How can a small protein compete with water for a surface where greasy and aromatic side chains lie among charged and polar ones? It has to cover the nonpolar patches without leaving polar groups buried and unpartnered. The target here is a cytoplasmic protein from Enterobacterales, and the binder is a helical miniprotein of 65 residues.

Target sequence: MQGADIQRIAIEAAERLPAAESSYPFGPAHQVYKVCGKVFLLLTVLRGVPIITLKCQPQQAELHRAIYPSITAGYHMNKQHWITVYPGDALSEGLIQQLVGDSYQQVVKGIPASRRPVWVG

Starting binder: SNYTISEFTIAVIISDAGLEEFREMVEEFAGDKALLRIVLRYLEENPENQDDPEEYIRIVRRALQ

Predicted starting complex, target first:
């Protein structure tokens, strides 16, 4: 799956999530999706390669990295909670949709229940 | 110490760098004042993304002096 396809699928999945908002805090090169002020999806080009970065539980992040050659840790000290998805043949549309949804849910879990978005299909 | 602008920007947006690593990145990009002003504005507008936003802001402000 090519990077442009990964990003398109991730954007389409994020746009369906309740109260998801996009912005470009550093211009068009960095597209950011937030829910209740918290980032759950980042889309950019890293060293010429289109990528996405997602929040992920540490144990799930280890599992994804073990299964998918094109999934790596995040960039810095807090690598346990973030994964980066590079282009790769083993990736599927369903996996990207699942990763976006899971990231959104991780962020929402950190928000008080009274403030959480209502799920809409 | 081999950070790209994109790597620095990602670390700021998702707040995944600790204070020591963040200081190193700011020092590496200290010659790019325009970038550091954008970073400072983001940190000031998004304090909920860090445990101690004042310390991160102070690091950038010092580099802009």
């Amino acid at each position: 799956m090519q990077g442009a396809d990964i990003q398109r699928i991730a954007i389409e999945a994020a746009e369906r999530l309740p109260a998801a908002e996009s912005s470009y805090p550093f211009g068009p090169a960095h597209q950011v999706y937030k829910v209740c002020g918290k980032v759950f999806l980042l889309l950019t080009v890293l060293r010429g390669v289109p990528i996405i970065t997602l929040k992920c539980q540490p144990q799930q992040a280890e599992l994804h990295r073990a299964i998918y050659p094109s999934i790596t840790a995040g960039y810095h000290m807090n690598k346990q909670h973030w994964i980066t998805v590079y282009p790769g043949d083993a990736l599927s549309e369903g996996l990207i949709q699942q990763l976006v949804g899971d990231s959104y849910q991780q962020v929402v879990k950190g928000i008080p229940a009274s403030r959480r978005p209502v799920w809409v299909g | 110490s081999n950070y790209t602008i994109s790597e620095f920007t990602i670390a700021v947006i998702i707040s995944d760098a600790g204070l020591e690593e963040f200081r190193e990145m700011v020092e590496e990009f200290a010659g790019d004042k325009a970038l550091l002003r954008i970073v400072l504005r983001y940190l000031e507008e998004n304090p909920e993304n860090q445990d101690d936003p004042e310390e991160y802001i102070r690091i950038v402000r010092r580099a802009l002096q």

All structures and binding changes below come from a computer model that evaluates predicted interfaces, and none is measured. Each candidate is made from the current lead, the best design so far, and compared with it.

## Candidate 1

Q: Do I to L at position 13, G to P at 18 and I to Q at 38 strengthen the binder's hold?

A: Yes, predicted binding strengthens. In the binder's first helix, L13 keeps isoleucine's place against target P25, F26, H30 and V32. P18, in a loop, reaches target M77, where glycine had no lasting contact. Q38, in the third helix, still meets target F26. Binder I14 also gains M77 and binder D16 hydrogen bonds to target W82, while some contacts with target H76 go. Proline may stiffen the loop, but no substitution can be credited individually. All three carry forward.

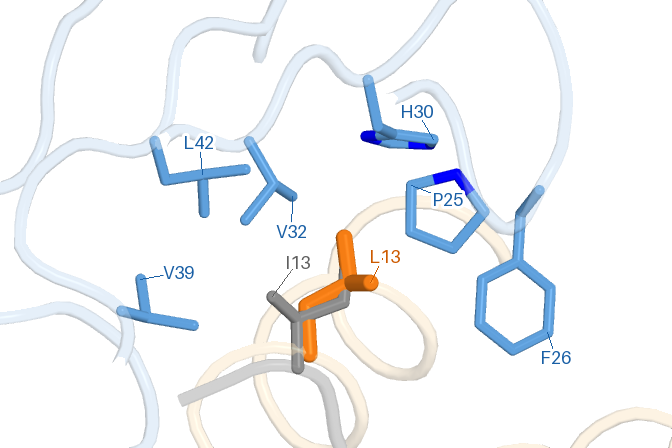
I to L at position 13, with the old side chain gray, the new one orange, and target residues including P25, F26, H30 and V32 blue. Throughout, dashed lines are the polar contacts of just the one model drawn; the text goes by what most predictions agree on, which may be fewer bonds.

## Candidate 2

Q: After A to W at position 17, Q to M at 38 and D to N at 51, does binding go down?

A: Yes, it is predicted to fall. Binder A17 grazes target H76 and M77, but the much larger tryptophan finds no stable partner. M38 keeps target F26, and loop position 51 stays clear of the target. Binder L13 trades target H30 for L42, which binder I14 loses. The responsible substitution is unclear, and none is kept.

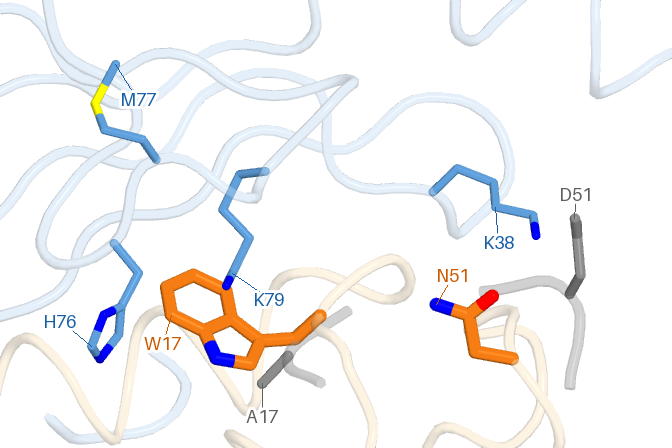
A to W at position 17 and D to N at 51, with target K38, H76, M77 and K79.

## Candidate 3

Q: Is complex formation favoured or disfavoured by A to P at position 17?

A: Strongly disfavoured, the model predicts. The binder adopts a different pose, in which P17 only brushes target K38, instead of alanine's H76 and M77. A second consecutive proline may restrict the loop too much. The current lead stays.

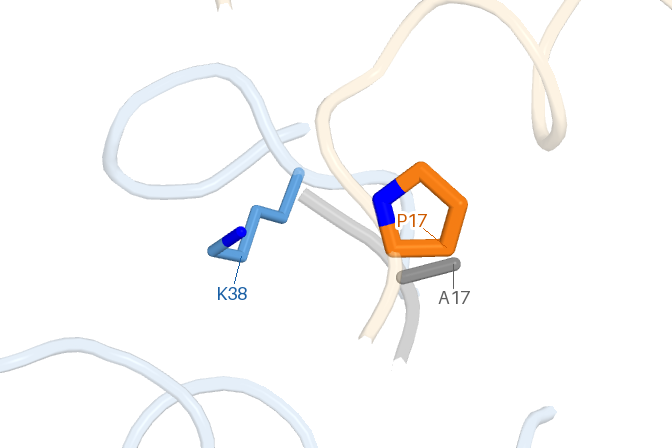
A to P at position 17 near target K38, with the old binder laid onto the new pose.

## Candidate 4

Q: Are E to M at position 7, D to E at 16 and E to Q at 48 a gain or a loss?

A: Seemingly a loss in predicted binding. In the first helix, uncharged M7 keeps target Y75 but gives up H76 and glutamate's salt bridge to R47. E16 retains the hydrogen bond to target W82 and pairs with K55, but loses aspartate's backbone bond to N78. In a later loop, Q48 lets go of target G37 and K38. The new salt bridge apparently cannot offset these losses, and the set is dropped.

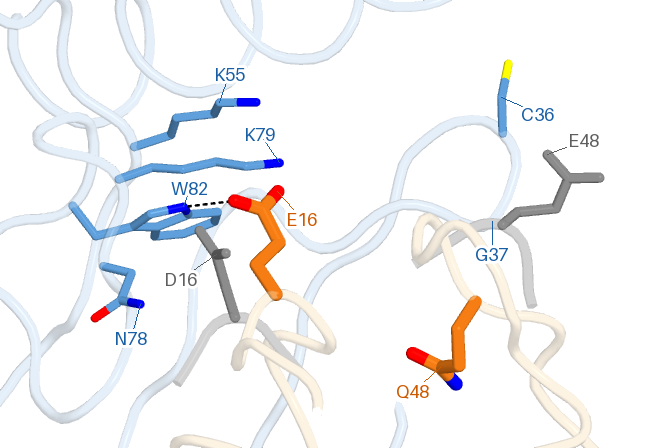
D to E at position 16 and E to Q at 48, with target G37, K55, N78 and W82.

## Candidate 5

Q: Does D to E at position 16 alone tighten the binder's grip?

A: No, predicted binding is far weaker, and the model cannot place the binder reliably. Aspartate's short reach may let it bond to target W82 while its backbone meets N78. Yet candidate 4 docks with this same glutamate, so the cost seems to depend on context. D16 stays.

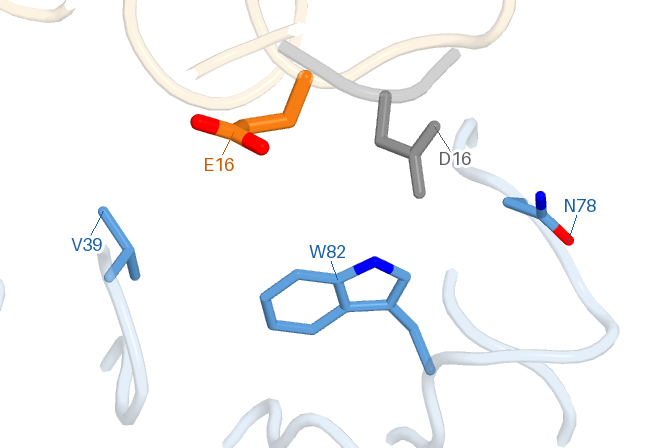
D to E at position 16 beside target N78 and W82, with the variant laid onto the earlier pose.

## Candidate 6

Q: Does binding drop with D to E at position 16, Q to F at 38 and Y to E at 42?

A: Yes, sharply in the prediction, with no dependable pose. In the current lead, the third helix presents Q38 to target F26, and Y42 to both P25 and F26. A carboxylate probably suits that nonpolar patch poorly. However, E16 alone already does comparable damage, so the other substitutions cannot be judged. None carries forward.

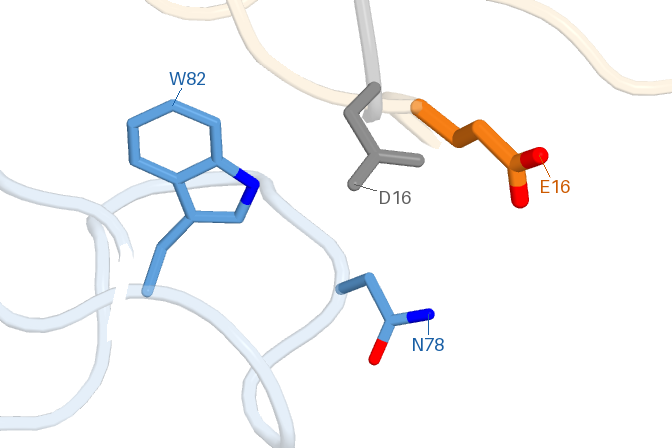
D to E at position 16, with target N78 and W82.

## Candidate 7

Q: Does V to L at position 12 favour or disfavour the complex?

A: The complex is predicted to be heavily disfavoured, and its arrangement becomes uncertain. Binder V12, in the first helix, rests against target F26. Leucine is also nonpolar but reaches farther, which suggests that there is little spare room beside the ring. Valine stays.

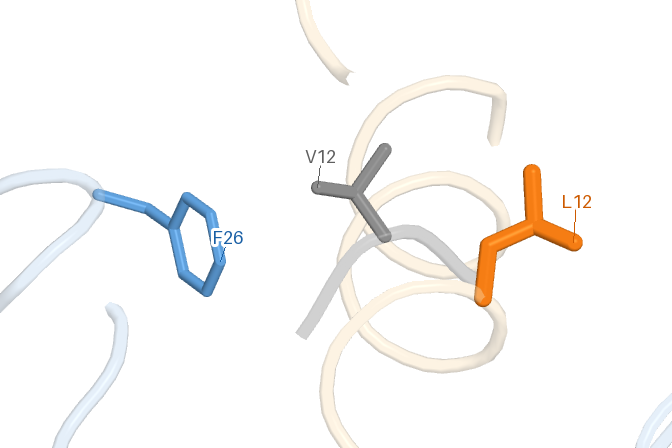
V to L at position 12, beside target F26.

## Candidate 8

Q: Would you call Y to H at position 42 a gain or a loss?

A: A large predicted loss, with no convincing placement. Binder Y42 covers target P25 and F26, and tyrosine's broad ring suits both proline and aromatic partners. The smaller, more polar histidine probably covers them less well. Tyrosine stays.

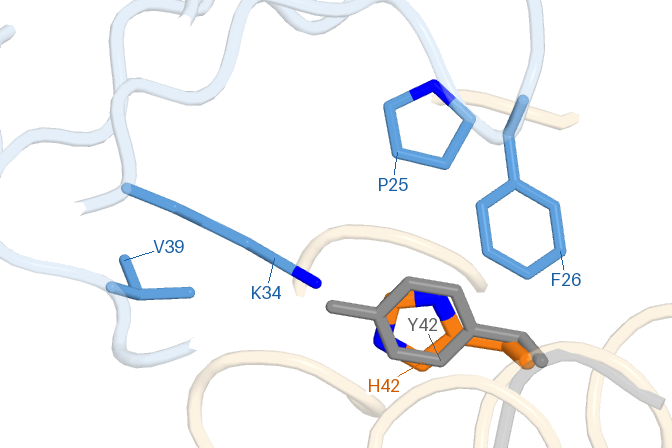
Y to H at position 42 near target P25, F26 and K34, with the variant laid onto the earlier pose.

## Candidate 9

Q: Does D to M at position 16 strengthen binding?

A: No, modelled binding gets much weaker, and the binder shifts. Methionine only skims target M77 and W82, and aspartate's hydrogen bonds to N78 and W82 disappear. Taken with the glutamate results, this suggests that both polarity and length matter here. The substitution is dropped.

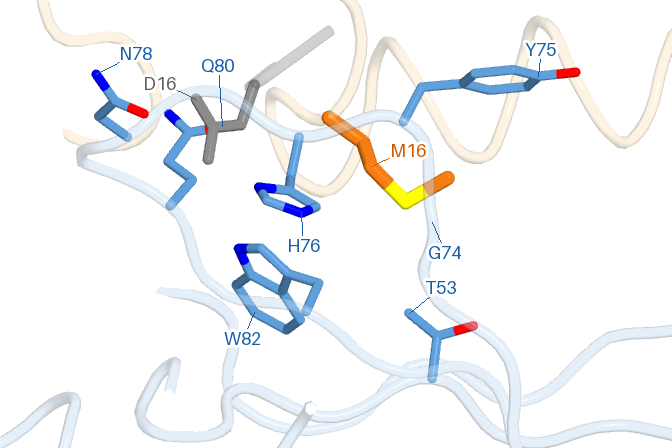
D to M at position 16, with target H76, N78 and W82.

## Candidate 10

Q: After T to K at position 4, I to V at 14 and N to K at 46, does binding decline?

A: Yes, a steep decline is predicted. Near the binder's N-terminus, K4 loses threonine's faint contact with target R47. In the first helix, the smaller V14 keeps target M77 and W82 but exchanges L42 for V39. In a later loop, K46 lacks asparagine's hydrogen bond to target K34. Both lysines may be repelled by these positive neighbours, though neither is tested alone. The current lead stays.

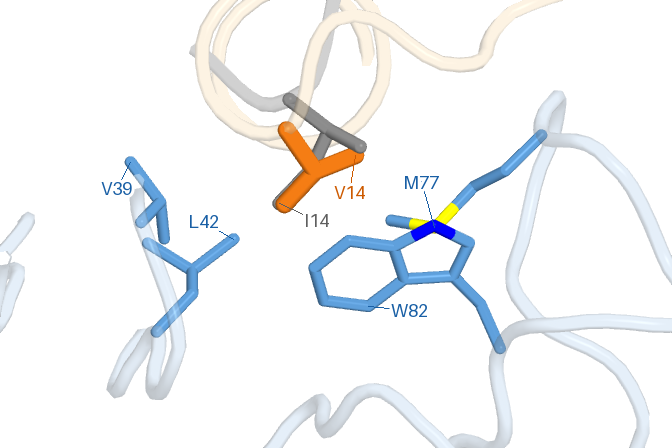
I to V at position 14, with target V39, L42, M77 and W82.

## Candidate 11

Q: Is the complex favoured or disfavoured by T to Q at position 4, V to W at 12 and Y to Q at 42?

A: Greatly disfavoured in the model, which settles on no pose. Binder T4 is peripheral, but V12 and Y42 both touch target F26. Added bulk at 12 and a missing ring at 42 echo candidates 7 and 8, so either might explain the result. Nothing is kept.

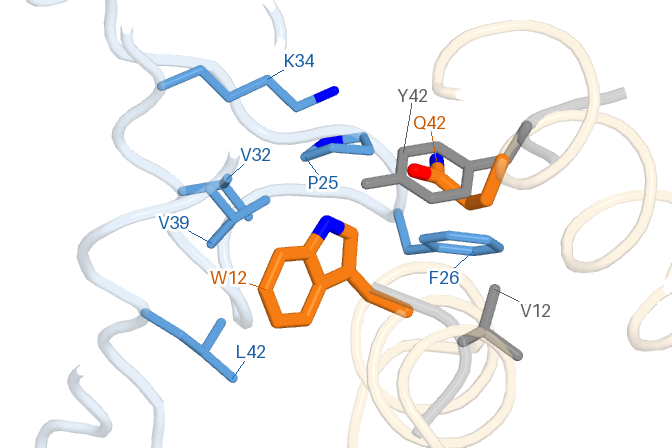
Y to Q at position 42 and V to W at 12 around target P25 and F26, with the variant laid onto the earlier pose.

## Candidate 12

Q: Is T to V at position 9 a gain or a loss for binding?

A: A gain, by the model's estimate. Valine keeps threonine's shape in the first helix and its contacts with target F26 and H30, but replaces a hydroxyl with a methyl. That probably makes it easier to bury against the rings. Binder L13 also reaches target L42. V9 joins the current lead.

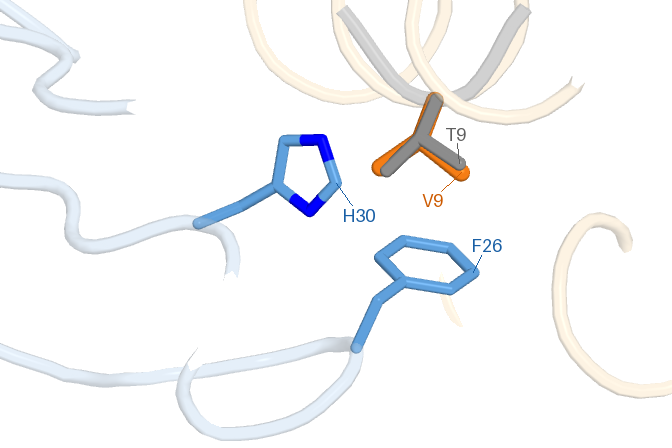
T to V at position 9, with target F26 and H30.

## Candidate 13

Q: Does D to G at position 51 improve the binder's hold?

A: Yes, predicted binding improves. Neither residue makes lasting contact with the target from this loop, so direct contacts do not explain it. Glycine may ease the loop's geometry, and elsewhere binder S6 gains a backbone hydrogen bond with target H30. G51 carries forward.

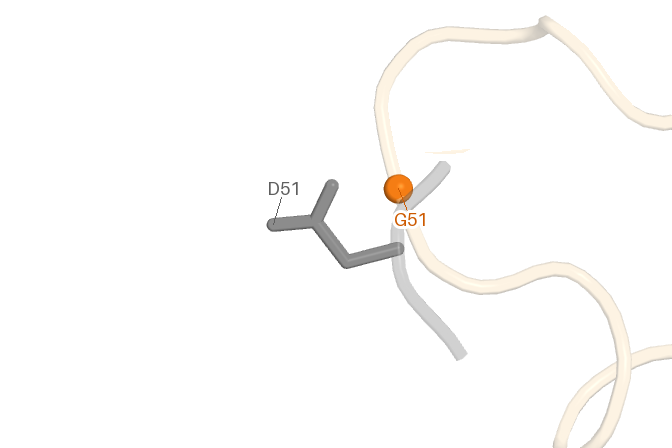
D to G at position 51, with no target residue close enough to be drawn.

## Candidate 14

Q: Does binding go down after E to Y at position 7, Y to F at 42 and E to Q at 48?

A: Yes, predicted binding falls a long way, leaving no trustworthy pose. In the current lead, E7 and E48 form salt bridges with target R47 and R115 respectively, and Y42 hydrogen bonds to target K34. The substitutions remove both charges and the tyrosine's hydroxyl. Their separate costs are unknown, and all are dropped.

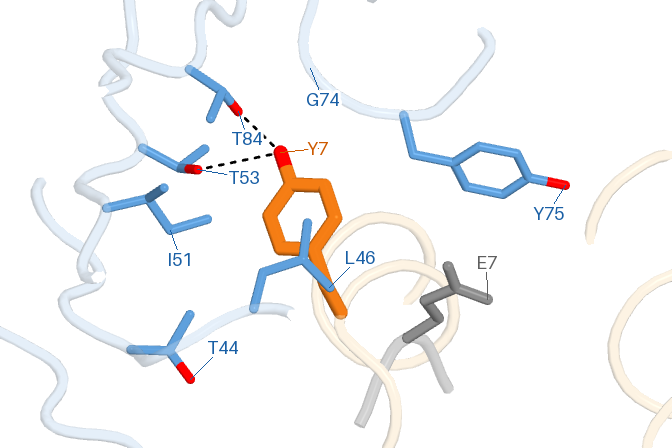
E to Y at position 7, with target T44, L46 and Y75.

## Candidate 15

Q: Is complex formation favoured or disfavoured by N to D at position 49?

A: Disfavoured, according to the prediction. Asparagine lies loosely beside target G37, K38 and V39, whereas aspartate forms a salt bridge with K38. However, binder E48 loses its backbone bond with K38, S6 loses its backbone bond with target H30, and L13 leaves target L42. The new ion pair seemingly costs more than it returns. N49 stays.

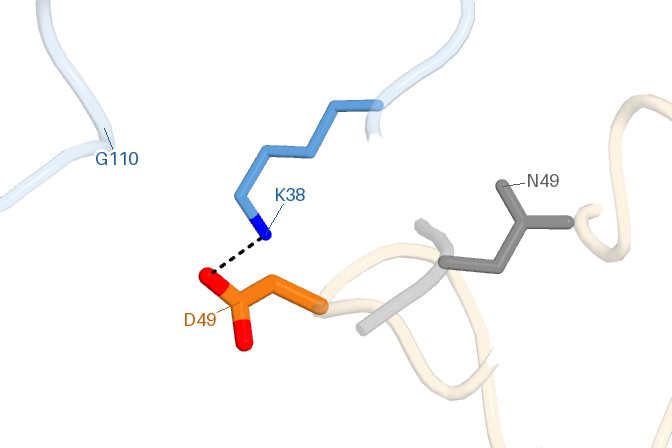
N to D at position 49 near target K38 and G110, with the old binder laid onto the new pose.

## Candidate 16

Q: Does A to G at position 11 count as a gain or a loss?

A: A predicted loss. Both residues make only glancing contact with target H76, but binder S6 and L13 lose target H30 and L42 respectively. Glycine tends to destabilise helices, so it may loosen the first helix. Alanine stays.

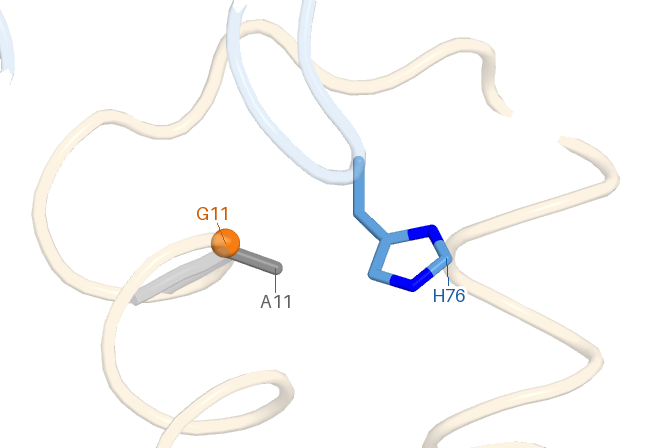
A to G at position 11, beside target H76.

## Candidate 17

Q: Do I to R at position 10, E to Q at 28 and N to D at 49 strengthen binding?

A: No, it is expected to be much weaker. Binder I10 lies against target L42 and T44. Arginine keeps L42, reaches Y75 and hydrogen bonds to T84, but brings charge into a largely nonpolar contact, probably at a cost. Position 28, in the second helix, stays off the interface. D49 touches target K38 and is already unfavourable alone, so arginine's share is uncertain. The current lead stays.

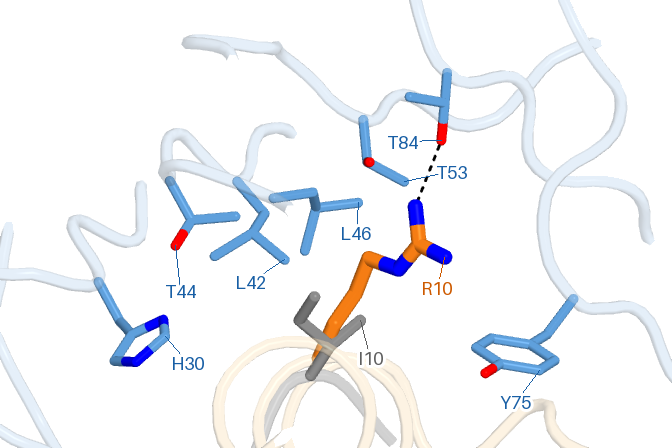
I to R at position 10, with target L42, T44, Y75 and T84.

## What this target wants

The best design is candidate 13. It carries T to V at position 9, I to L at 13, G to P at 18, I to Q at 38 and D to G at 51. Its interface is modelled with confidence, and its predicted binding is far better than the starting binder's.

Final binder: SNYTISEFVIAVLISDAPLEEFREMVEEFAGDKALLRQVLRYLEENPENQGDPEEYIRIVRRALQ

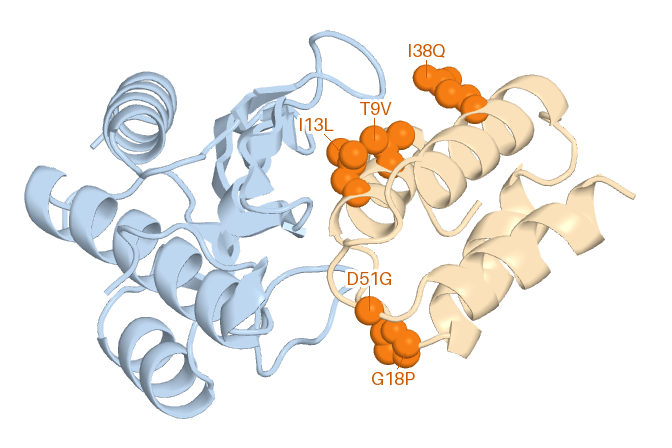
The final complex, with the target pale blue, the binder pale orange and the side chains that differ from the start as orange spheres.

The predictions favour a closely fitted nonpolar face on the binder's first helix. Compact valines at 9 and 12 meet target F26, while I10, L13 and I14 cover the surface around target L42. From the third helix, Y42 supplies a broad ring for target P25 and F26, and a hydrogen bond to K34.

Around this core, the predictions favour a short aspartate at binder position 16 for target N78 and W82. The best design also pairs E7 with target R47, E48 with R115 and N46 with K34, although these binder residues are changed only in combinations. Away from the main contacts, alanine is preferred to glycine at helical position 11, and glycine to aspartate at loop position 51.

The modelled results argue against extra bulk at 12, a longer side chain at 16, proline at 17 and replacing the tyrosine at 42, and less certainly against charge at 10. They also warn against adding a salt bridge, as at 49, when existing contacts are lost in exchange.